A Heavy-Chain Loop Surface Against an Antibiotic Biosynthesis Monooxygenase

The target is an antibiotic biosynthesis monooxygenase from Thermodesulfobacteriota, possibly one domain of the full protein: MILNEGGIMIVLTATMKAKEGSGNDLENIIKGTAPKFLKDPGCMDYKVHRRMDNADLFFFYEKYEDHDALAYHAATPHFKEMFAAMKPLLDGKAEILMYKEI

The starting design is an antibody Fv, given as its heavy and light variable domains: VH: QVQLQESGPGLVAPSQSLSITCTVSGFSDKYIVDNWVRQPPGKGLEWLGMISFDGDTAYNSALKSRLSISKDNSKSQVFLKMNSLHTDDTARYYCARLTRGGILYWGQGTTVTVSS VL: DIVLTQSPASLSASVGETVTITCRASGNIRNRLAWYQQKQGKSPQLLVYYASNLEDGVPSRFSGSGSGTQYSLKINSLQPDDFGSYYCQHYRRYPRTFGGGTKLEIK

Predicted starting complex, target first:
């Protein structure tokens, strides 16, 4: 797509599964870091959820003003530190999906 | 440590096309935006365009009809093509990667001279 | 297109002086402004992003400020290493544009 003016808002969703019994540890890491993401320039929304029927499953809803805002977020030290801390607690890879807001 | 290196033709005749390849190496984030910027001798920086990780492009308004930016993710390469060259297109051409709300990683640039 | 008007175009100052370079946008850019330093013969280097955030490794004598359409880069206690050209750039919308640059010569 050729962008003419104004960026296209980007929604990112992530689904993560904690290793059995690690859901509370994973939540603690997220709570310690997620407030910093809302201060990242161009981060419009950042919400994390635990699944009601399986407390080891997490769902992230993230919204970024444009491609530059998403690139900024992914390159921050606090994002990289949180991801490194979460990785040993995850059962498999996170599923990350990206959407252009219409 | 992301490294970018431009490879271009050096000397090109007016009315011909310019093709420059940017080869990117080092650890790479998934959600990247690569930019092309040029600088005529003794003059300022001019943004030419960008390509995002998902293939979206945007271009300098004055040059838009002559520019095309593309990439080959399997080779970690980004391409700039500019048609219908003028002598005013003589410049150092940079590829650069945005990683922190600004353009942090710049190639060394490659000089293109447009002359008959 | 958003036009950035950068001033002054050139500036001479002595080591130890404080200088301010301004960047005026033709429309509100909501702090989506970066500052770059370019030394002679080198690629640009990022100094400031989002108007006021200093890039890691940049000396604290550099600072960015402003909002809306008016932005500034301030350099306290100029050092010989600060010689070069400075550019502002916005990323509020496409196309991105640079200011015209400021050449800083140290007396």
């Amino acid at each position: 797509m050729i962008l003419n003016e104004g960026g296209i808002m980007i929604v990112l969703t992530a689904t993560m599964k904690a290793k059995e019994g690690s859901g509370n540890d994973l939540e603690n890491i997220i709570k310690g870091t997620a407030p910093k993401f809302l201060k990242d320039p161009g981060c419009m929304d950042y919400k994390v959820h635990r699944r009601m029927d399986n407390a080891d499953l997490f769902f992230f809803y993230e919204k970024y003003e444009d491609h530059d805002a998403l690139a900024y977020h992914a390159a921050t030290p606090h994002f990289k530190e949180m991801f490194a801390a979460m990785k040993p607690l995850l059962d498999g890879k996170a599923e990350i999906l990206m959407y252009k807001e219409i | 440590q992301v490294q970018l290196q431009e490879s271009g033709p050096g000397l090109v005749a007016p009315s011909q096309s310019l093709s420059i390849t940017c080869t990117v190496s080092g650890f790479s984030d998934k959600y990247i935006v690569d930019n092309w910027v040029r600088q005529p001798p003794g003059k300022g920086l001019e943004w030419l365009g960008m390509i995002s990780f998902d293939g979206d492009t945007a271009y300098n308004s004055a040059l838009k009809s002559r520019l095309s930016i593309s990439k080959d993710n399997s080779k970690s390469q980004v391409f700039l093509k500019m048609n219908s060259l003028h002598t005013d297109d003589t410049a150092r051409y940079y590829c650069a990667r945005l990683t922190r709300g600004g353009i942090l990683y710049w190639g060394q640039g490659t000089t293109v001279t447009v002359s008959s | 297109d958003i036009v950035l008007t950068q001033s002054p175009a050139s500036l001479s100052a002595s080591v130890g002086e404080t200088v301010t370079i301004t960047c005026r946008a033709s429309g509100n850019i909501r702090n989506r402004l970066a500052w770059y330093q370019q030394k002679q013969g080198k690629s640009p280097q990022l100094l400031v992003y989002y108007a006021s955030n200093l890039e890691d490794g940049v000396p604290s004598r550099f600072s960015g400020s402003g909002s809306g359409t008016q932005y500034s880069l301030k350099i306290n206690s100029l050092q010989p290493d600060d010689f070069g050209s400075y550019y502002c750039q916005h990323y509020r919308r496409y196309p991105r544009t640079f200011g015209g640059g400021t050449k800083l010569e140290i007396k």

Every structure and every effect of a mutation described here is inferred from a structure prediction model's assessment of the interface; none has been measured.

The first design carries heavy D56W and Y59I, both in CDR-H2, with residues numbered sequentially along each chain. Heavy Asp56 hydrogen-bonds to the backbone of target Met1, lies against Met1, Leu3 and His67, and forms a salt bridge with target Lys100. Heavy Tyr59 rests on target Ile2. The pair is predicted to be neutral, so the working design is still the starting one. Trp56 now covers target Ile8 and His67, while Ile59 makes no lasting contact. The backbone hydrogen bonds between heavy Thr57 and target Met1 and Leu3 disappear, but light Tyr94 gains a backbone pairing with target Gly6. The large aromatic surface of Trp56 may roughly repay the lost polar contacts.

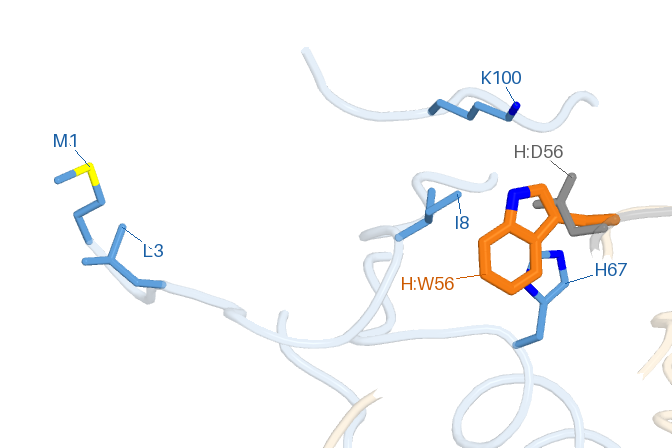
Heavy D56W in close-up, with the old side chain in gray, the new one in orange and target residues Met1, Leu3, Ile8, His67 and Lys100 in blue. Each close-up shows one of several predicted models, with close polar atoms joined by dashes; the text follows the consensus of the predictions, so the two can differ.

Heavy K30I and V33I both change CDR-H1. Lys30 has no lasting contact with the target, whereas Val33 sits against target His67. Predicted binding is stronger, and both mutations enter the working design. Ile33 still covers His67 and now reaches target Asp68 as well; Ile30 remains without a contact of its own. Around them, light Arg32 gains a salt bridge with target Asp66. The slightly larger nonpolar side chain at position 33 probably fills the space beside His67 better, although the contribution of K30I cannot be separated from it.

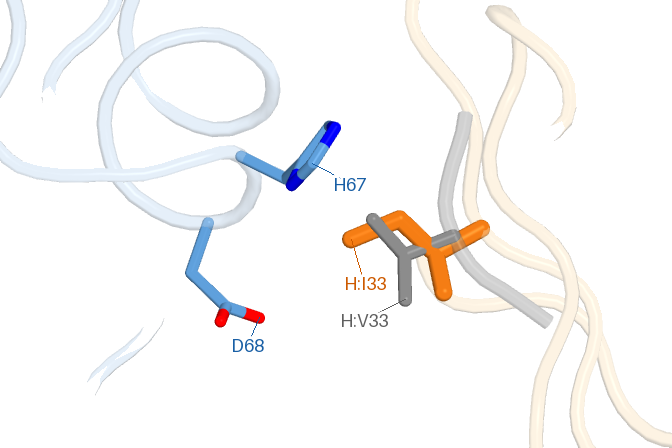
Heavy V33I in close-up, with target residues His67 and Asp68.

The following design combines heavy Y31F in CDR-H1, heavy A58L in CDR-H2 and light R93F in CDR-L3. Heavy Tyr31 lies over target Leu70, Ala74 and Met98, heavy Ala58 only grazes Leu3, and light Arg93 lightly touches Glu5 and Gly6. Together the three are predicted to be strongly deleterious, and the working design is unchanged. Phe31 keeps all of the tyrosine's contacts and adds Leu12, and light Phe93 reaches Leu3. Heavy Leu58, however, finds no stable partner, and heavy Asp56 loses its contacts with Met1 and Leu3. One plausible reason is that leucine is too bulky at position 58 and disturbs its surroundings, but the design does not isolate it.

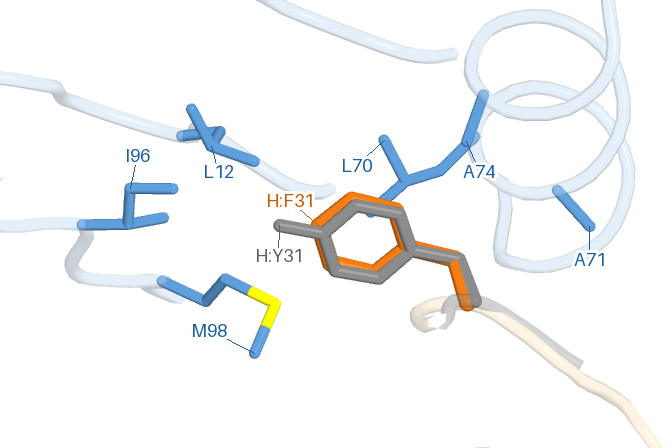
Heavy Y31F in close-up, with target residues Leu12, Leu70, Ala71, Ala74, Ile96 and Met98.

Heavy D29N and Y31Q in CDR-H1 are tried with light R30H in CDR-L1. Heavy Asp29 touches target Ala75 and forms a salt bridge with target Lys80; heavy Tyr31 covers Leu70, Ala74 and Met98; light Arg30 forms a salt bridge with target Glu65. A large predicted loss follows, and none of the three is kept. The model no longer places the new side chains reliably, so their contacts cannot be described. Asparagine has no charge to offer Lys80, and glutamine replaces an aromatic ring with a polar chain over a largely nonpolar patch. Either change could contribute, as could the histidine.

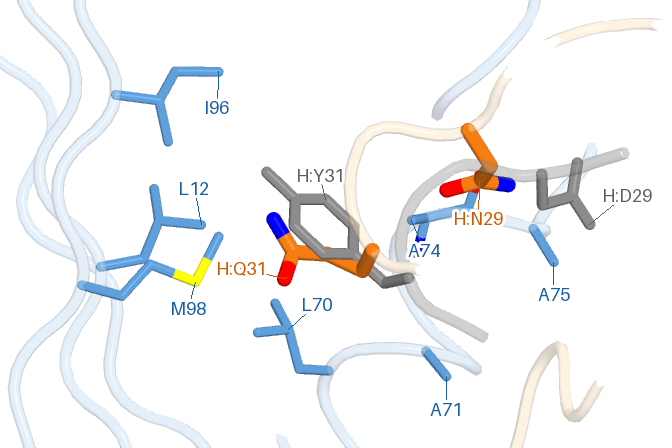
Heavy Y31Q and D29N in close-up, with target residues Leu12, Leu70, Ala71, Ala74, Ala75, Ile96 and Met98.

Heavy T57P in CDR-H2 is paired with light P95E in CDR-L3. Heavy Thr57 is bound through its backbone, which hydrogen-bonds with the backbones of target Met1 and Leu3, while light Pro95 has no lasting contact. The combination is predicted to destabilize the complex severely, and the working design stays as it is. Again the interface is not placed with confidence. Proline has less capacity for backbone hydrogen bonding than other residues, which probably makes it a poor fit where the backbone does the holding; any share due to Glu95 remains unknown.

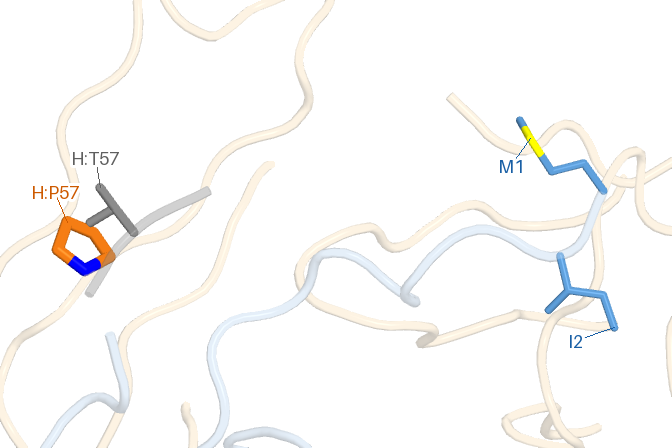
Heavy T57P in close-up, with target residues Met1 and Ile2.

Heavy S52A and D56A both shorten side chains in CDR-H2. Ser52 hydrogen-bonds to target His67 and rests against it. Asp56 bonds to His67 and to the backbone of Met1, touches Met1, Leu3 and His67, and forms a salt bridge with Lys100. The pair brings a large predicted gain, and both alanines are carried forward. Ala52 still lies against His67 and Ala56 against Leu3, while heavy Ile30 now touches target Phe79. The contacts alone do not explain the result, since several polar ones vanish. A likely reason is that burying the serine and aspartate costs more, in water stripped from polar groups, than their bonds return.

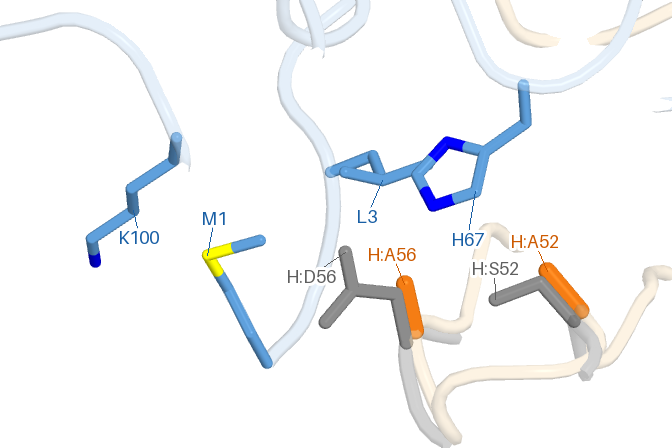
Heavy D56A and S52A in close-up, with target residues Met1, Leu3, His67 and Lys100.

Heavy T57V in CDR-H2 is joined by R100L and I103L in CDR-H3. Thr57 holds Met1 and Leu3 through its backbone, Arg100 lies along target Tyr72 and Ala75, and Ile103 makes no lasting contact. Predicted binding is stronger, and all three mutations join the working design. Val57 keeps both backbone partners and adds its side chain to Ile2; Leu100 covers Tyr72, Ala75 and also Thr76; Leu103 remains out of contact. Nonpolar side chains probably suit these surfaces better than a hydroxyl or a charge, though the gain belongs to the set.

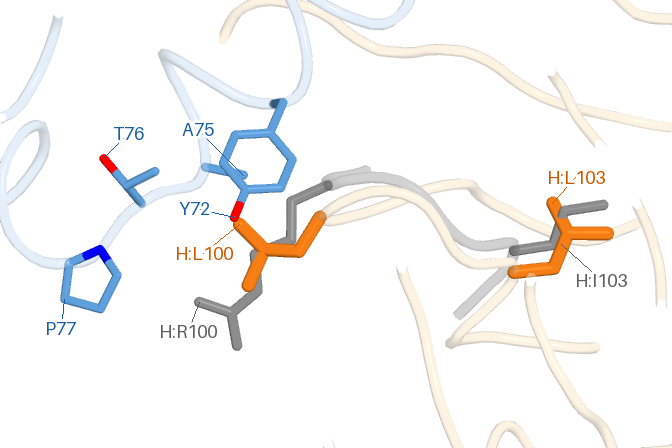
Heavy R100L and I103L in close-up, with target residues Tyr72, Ala75, Thr76 and Pro77.

Heavy L100Y is made together with light R30K. Heavy Leu100 covers Tyr72, Ala75 and Thr76, and light Arg30 holds its salt bridge with Glu65. This design is predicted to bind more weakly, and the working design is retained. Neither new residue makes a stable contact, and light Arg32 loses its salt bridge with target Asp68. The larger, more rigid tyrosine may simply not fit where leucine did, but the light-chain change clouds the comparison.

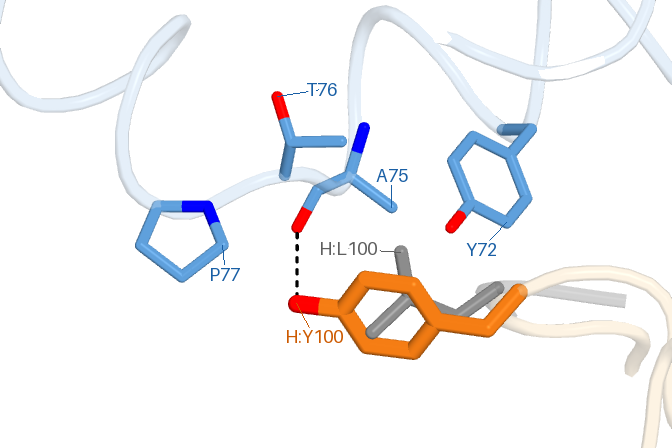
Heavy L100Y in close-up, with target residues Tyr72, Ala75, Thr76 and Pro77.

Three heavy-chain mutations come next: I33V, V57T and L100K. Ile33 lies against His67 and Ala71, Val57 combines its backbone pairing with contact on Ile2, and Leu100 covers Tyr72, Ala75 and Thr76. The result is a predicted loss, and the working design stands. Val33 no longer reaches Ala71, Thr57 keeps its backbone bonds but leaves Ile2, and Lys100 leaves Thr76. Light Arg32 also loses its salt bridges with Asp66 and Asp68. Less nonpolar contact at all three positions is the simplest explanation, without showing which matters most.

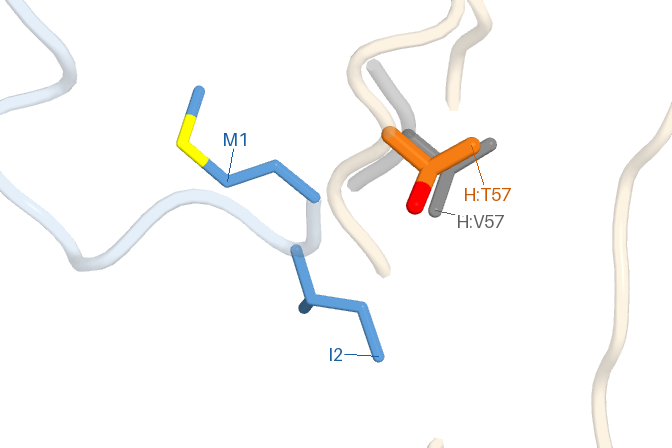
Heavy V57T in close-up, with target residues Met1 and Ile2.

Heavy D29A and A58L pair a CDR-H1 change with one in CDR-H2. Asp29 forms the salt bridge with target Lys80, and Ala58 makes only slight contact with Leu3. Predicted binding is much weaker, so neither is adopted. Ala29 touches Ala75 but cannot pair with Lys80. Leu58 finds no partner, while neighboring Val57 loses its bond to Met1 and its contact with Ile2, and Ala56 leaves Leu3. Crowding by Leu58 and the missing charge at position 29 are both plausible causes.

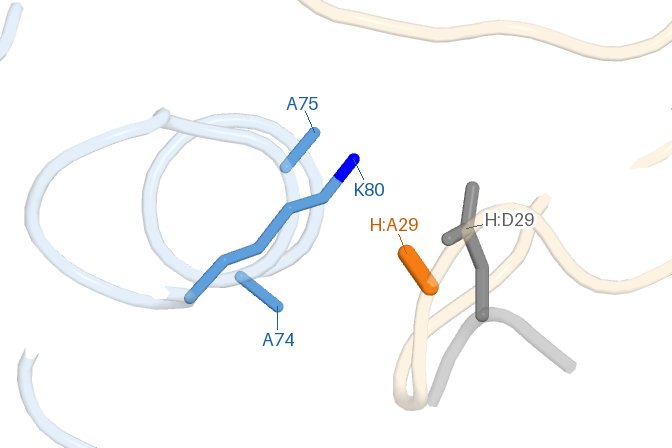
Heavy D29A in close-up, with target residues Ala74, Ala75 and Lys80.

Heavy V57Y, A58Y and L100N alter two neighbors in CDR-H2 and one residue in CDR-H3. Val57 pairs with Met1 and Leu3 and covers Ile2, Ala58 grazes Leu3, and Leu100 covers Tyr72, Ala75 and Thr76. The set is predicted to be highly deleterious, leaving the working design in place. Tyr57 loses every stable contact, Tyr58 merely brushes Ile8, and Asn100 retains only Tyr72. Two bulky rings side by side probably push this stretch of CDR-H2 away from the target, while the polar asparagine may add to the loss.

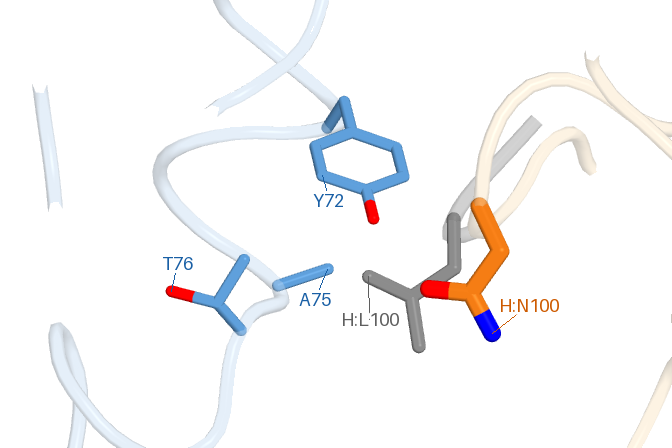
Heavy L100N in close-up, with target residues Tyr72, Ala75 and Thr76.

Light R30K returns, now with light Y91T in CDR-L3. Arg30 forms a salt bridge with Glu65, and Tyr91 makes marginal contact with Asp68. Predicted binding is essentially unchanged, and the working design keeps its original residues. Lys30 loses the salt bridge, while Thr91 touches Asp68 as lightly as before. Light Arg32 also pairs with Glu65 in the working design, so it may cover for the lost contact. The result also makes light R30K a less likely cause of the loss seen alongside heavy L100Y.

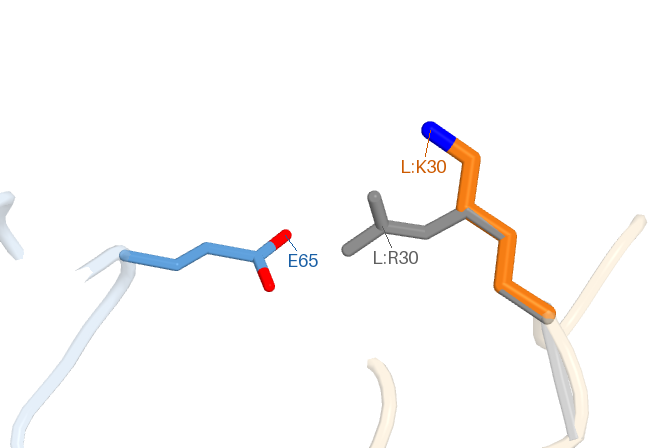
Light R30K in close-up, with target residue Glu65.

Heavy A52S restores a serine in CDR-H2, and heavy L100I rearranges the nonpolar side chain in CDR-H3. Ala52 rests on His67; Leu100 covers Tyr72, Ala75 and Thr76. The pair is predicted to destabilize the complex, and the working design holds. Ser52 regains its hydrogen bond to His67, and Ile100 touches the same three residues as leucine, so the direct contacts do not account for the loss. The cost of burying the serine's hydroxyl may again outweigh its bond, and the different branching of isoleucine may also matter.

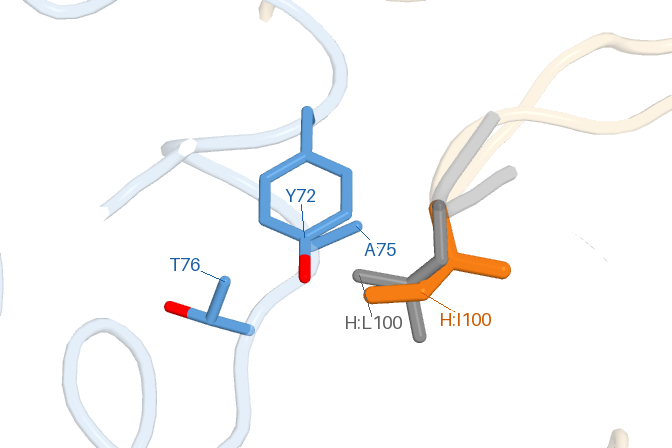
Heavy L100I in close-up, with target residues Tyr72, Ala75 and Thr76.

Heavy I33F is combined with light Y50K in CDR-L2 and light R93K in CDR-L3. Heavy Ile33 sits against His67 and Ala71, light Tyr50 covers Pro41 and Tyr72, and light Arg93 lies against Glu5. A large predicted loss results, and the working design does not change. The new side chains cannot be placed with confidence. Phenylalanine may be too large for the space at position 33, and lysine gives up the aromatic surface of Tyr50; the design does not separate these effects.

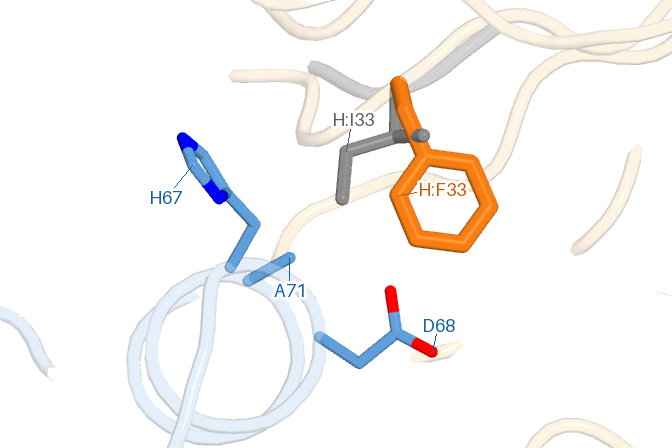
Heavy I33F in close-up, laid onto the earlier design's pose, with target residues His67, Asp68 and Ala71.

Heavy I33Q in CDR-H1 is made with heavy V57W in CDR-H2. Ile33 covers His67 and Ala71, and Val57 joins backbone pairing with Met1 and Leu3 to contact with Ile2. Together they are predicted to weaken binding greatly, and neither is kept. Gln33 gains a hydrogen bond to Asp68 but gives up both nonpolar contacts. Trp57 keeps the valine's partners and adds Met1. The salt bridge from heavy Asp29 to Lys80 is also lost. Putting a polar side chain in a nonpolar spot is the likelier problem, although the bulk of Trp57 cannot be excluded.

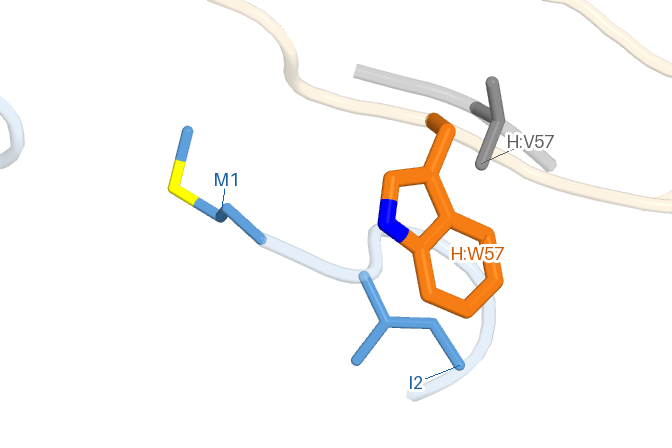
Heavy V57W in close-up, with target residues Met1 and Ile2.

The best design overall is therefore the one that carries heavy K30I, V33I, S52A, D56A, T57V, R100L and I103L, with an unchanged light chain. Its predicted improvement over the starting design is large: VH: QVQLQESGPGLVAPSQSLSITCTVSGFSDIYIIDNWVRQPPGKGLEWLGMIAFDGAVAYNSALKSRLSISKDNSKSQVFLKMNSLHTDDTARYYCARLTLGGLLYWGQGTTVTVSS VL: DIVLTQSPASLSASVGETVTITCRASGNIRNRLAWYQQKQGKSPQLLVYYASNLEDGVPSRFSGSGSGTQYSLKINSLQPDDFGSYYCQHYRRYPRTFGGGTKLEIK

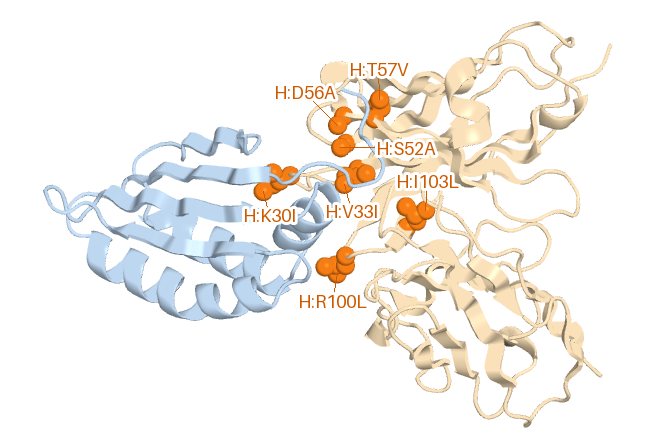
The whole final complex, with the target in pale blue, the binder in pale orange and the side chains that differ from the start as orange spheres.

The predictions favor a binder whose heavy chain offers a mostly nonpolar surface, with charge kept for the edges. Heavy Tyr31 covers Leu12, Leu70, Ala74 and Met98, and an aromatic residue looks suitable there. Position 33 favors isoleucine against His67 and Ala71; valine, phenylalanine and glutamine all appear in weaker designs. Alanine is favored at 52 and 56, where polar side chains make more bonds without a predicted benefit. Position 57 needs its backbone pairing with Met1 and Leu3 and a modest nonpolar side chain over Ile2, so proline and large aromatics are best avoided. Position 58 should probably stay small, since every design with leucine or tyrosine there does much worse. Leucine is the best choice seen at 100, ahead of arginine, lysine, tyrosine, asparagine and isoleucine. Most of these comparisons involve mutations made together, so they are guides rather than isolated effects.

Charge appears useful where it meets its opposite: heavy Asp29 with Lys80, and light Arg32 and Arg96 with the acidic group Glu65, Asp66 and Asp68. Light Arg30 seems more replaceable, at least by lysine. Light Tyr50, over Pro41 and Tyr72, is worth keeping, though its one replacement is tested only in company. The broader lesson is that a new contact is not a gain in itself: it has to repay the polar groups it buries and leave the neighboring backbone in place.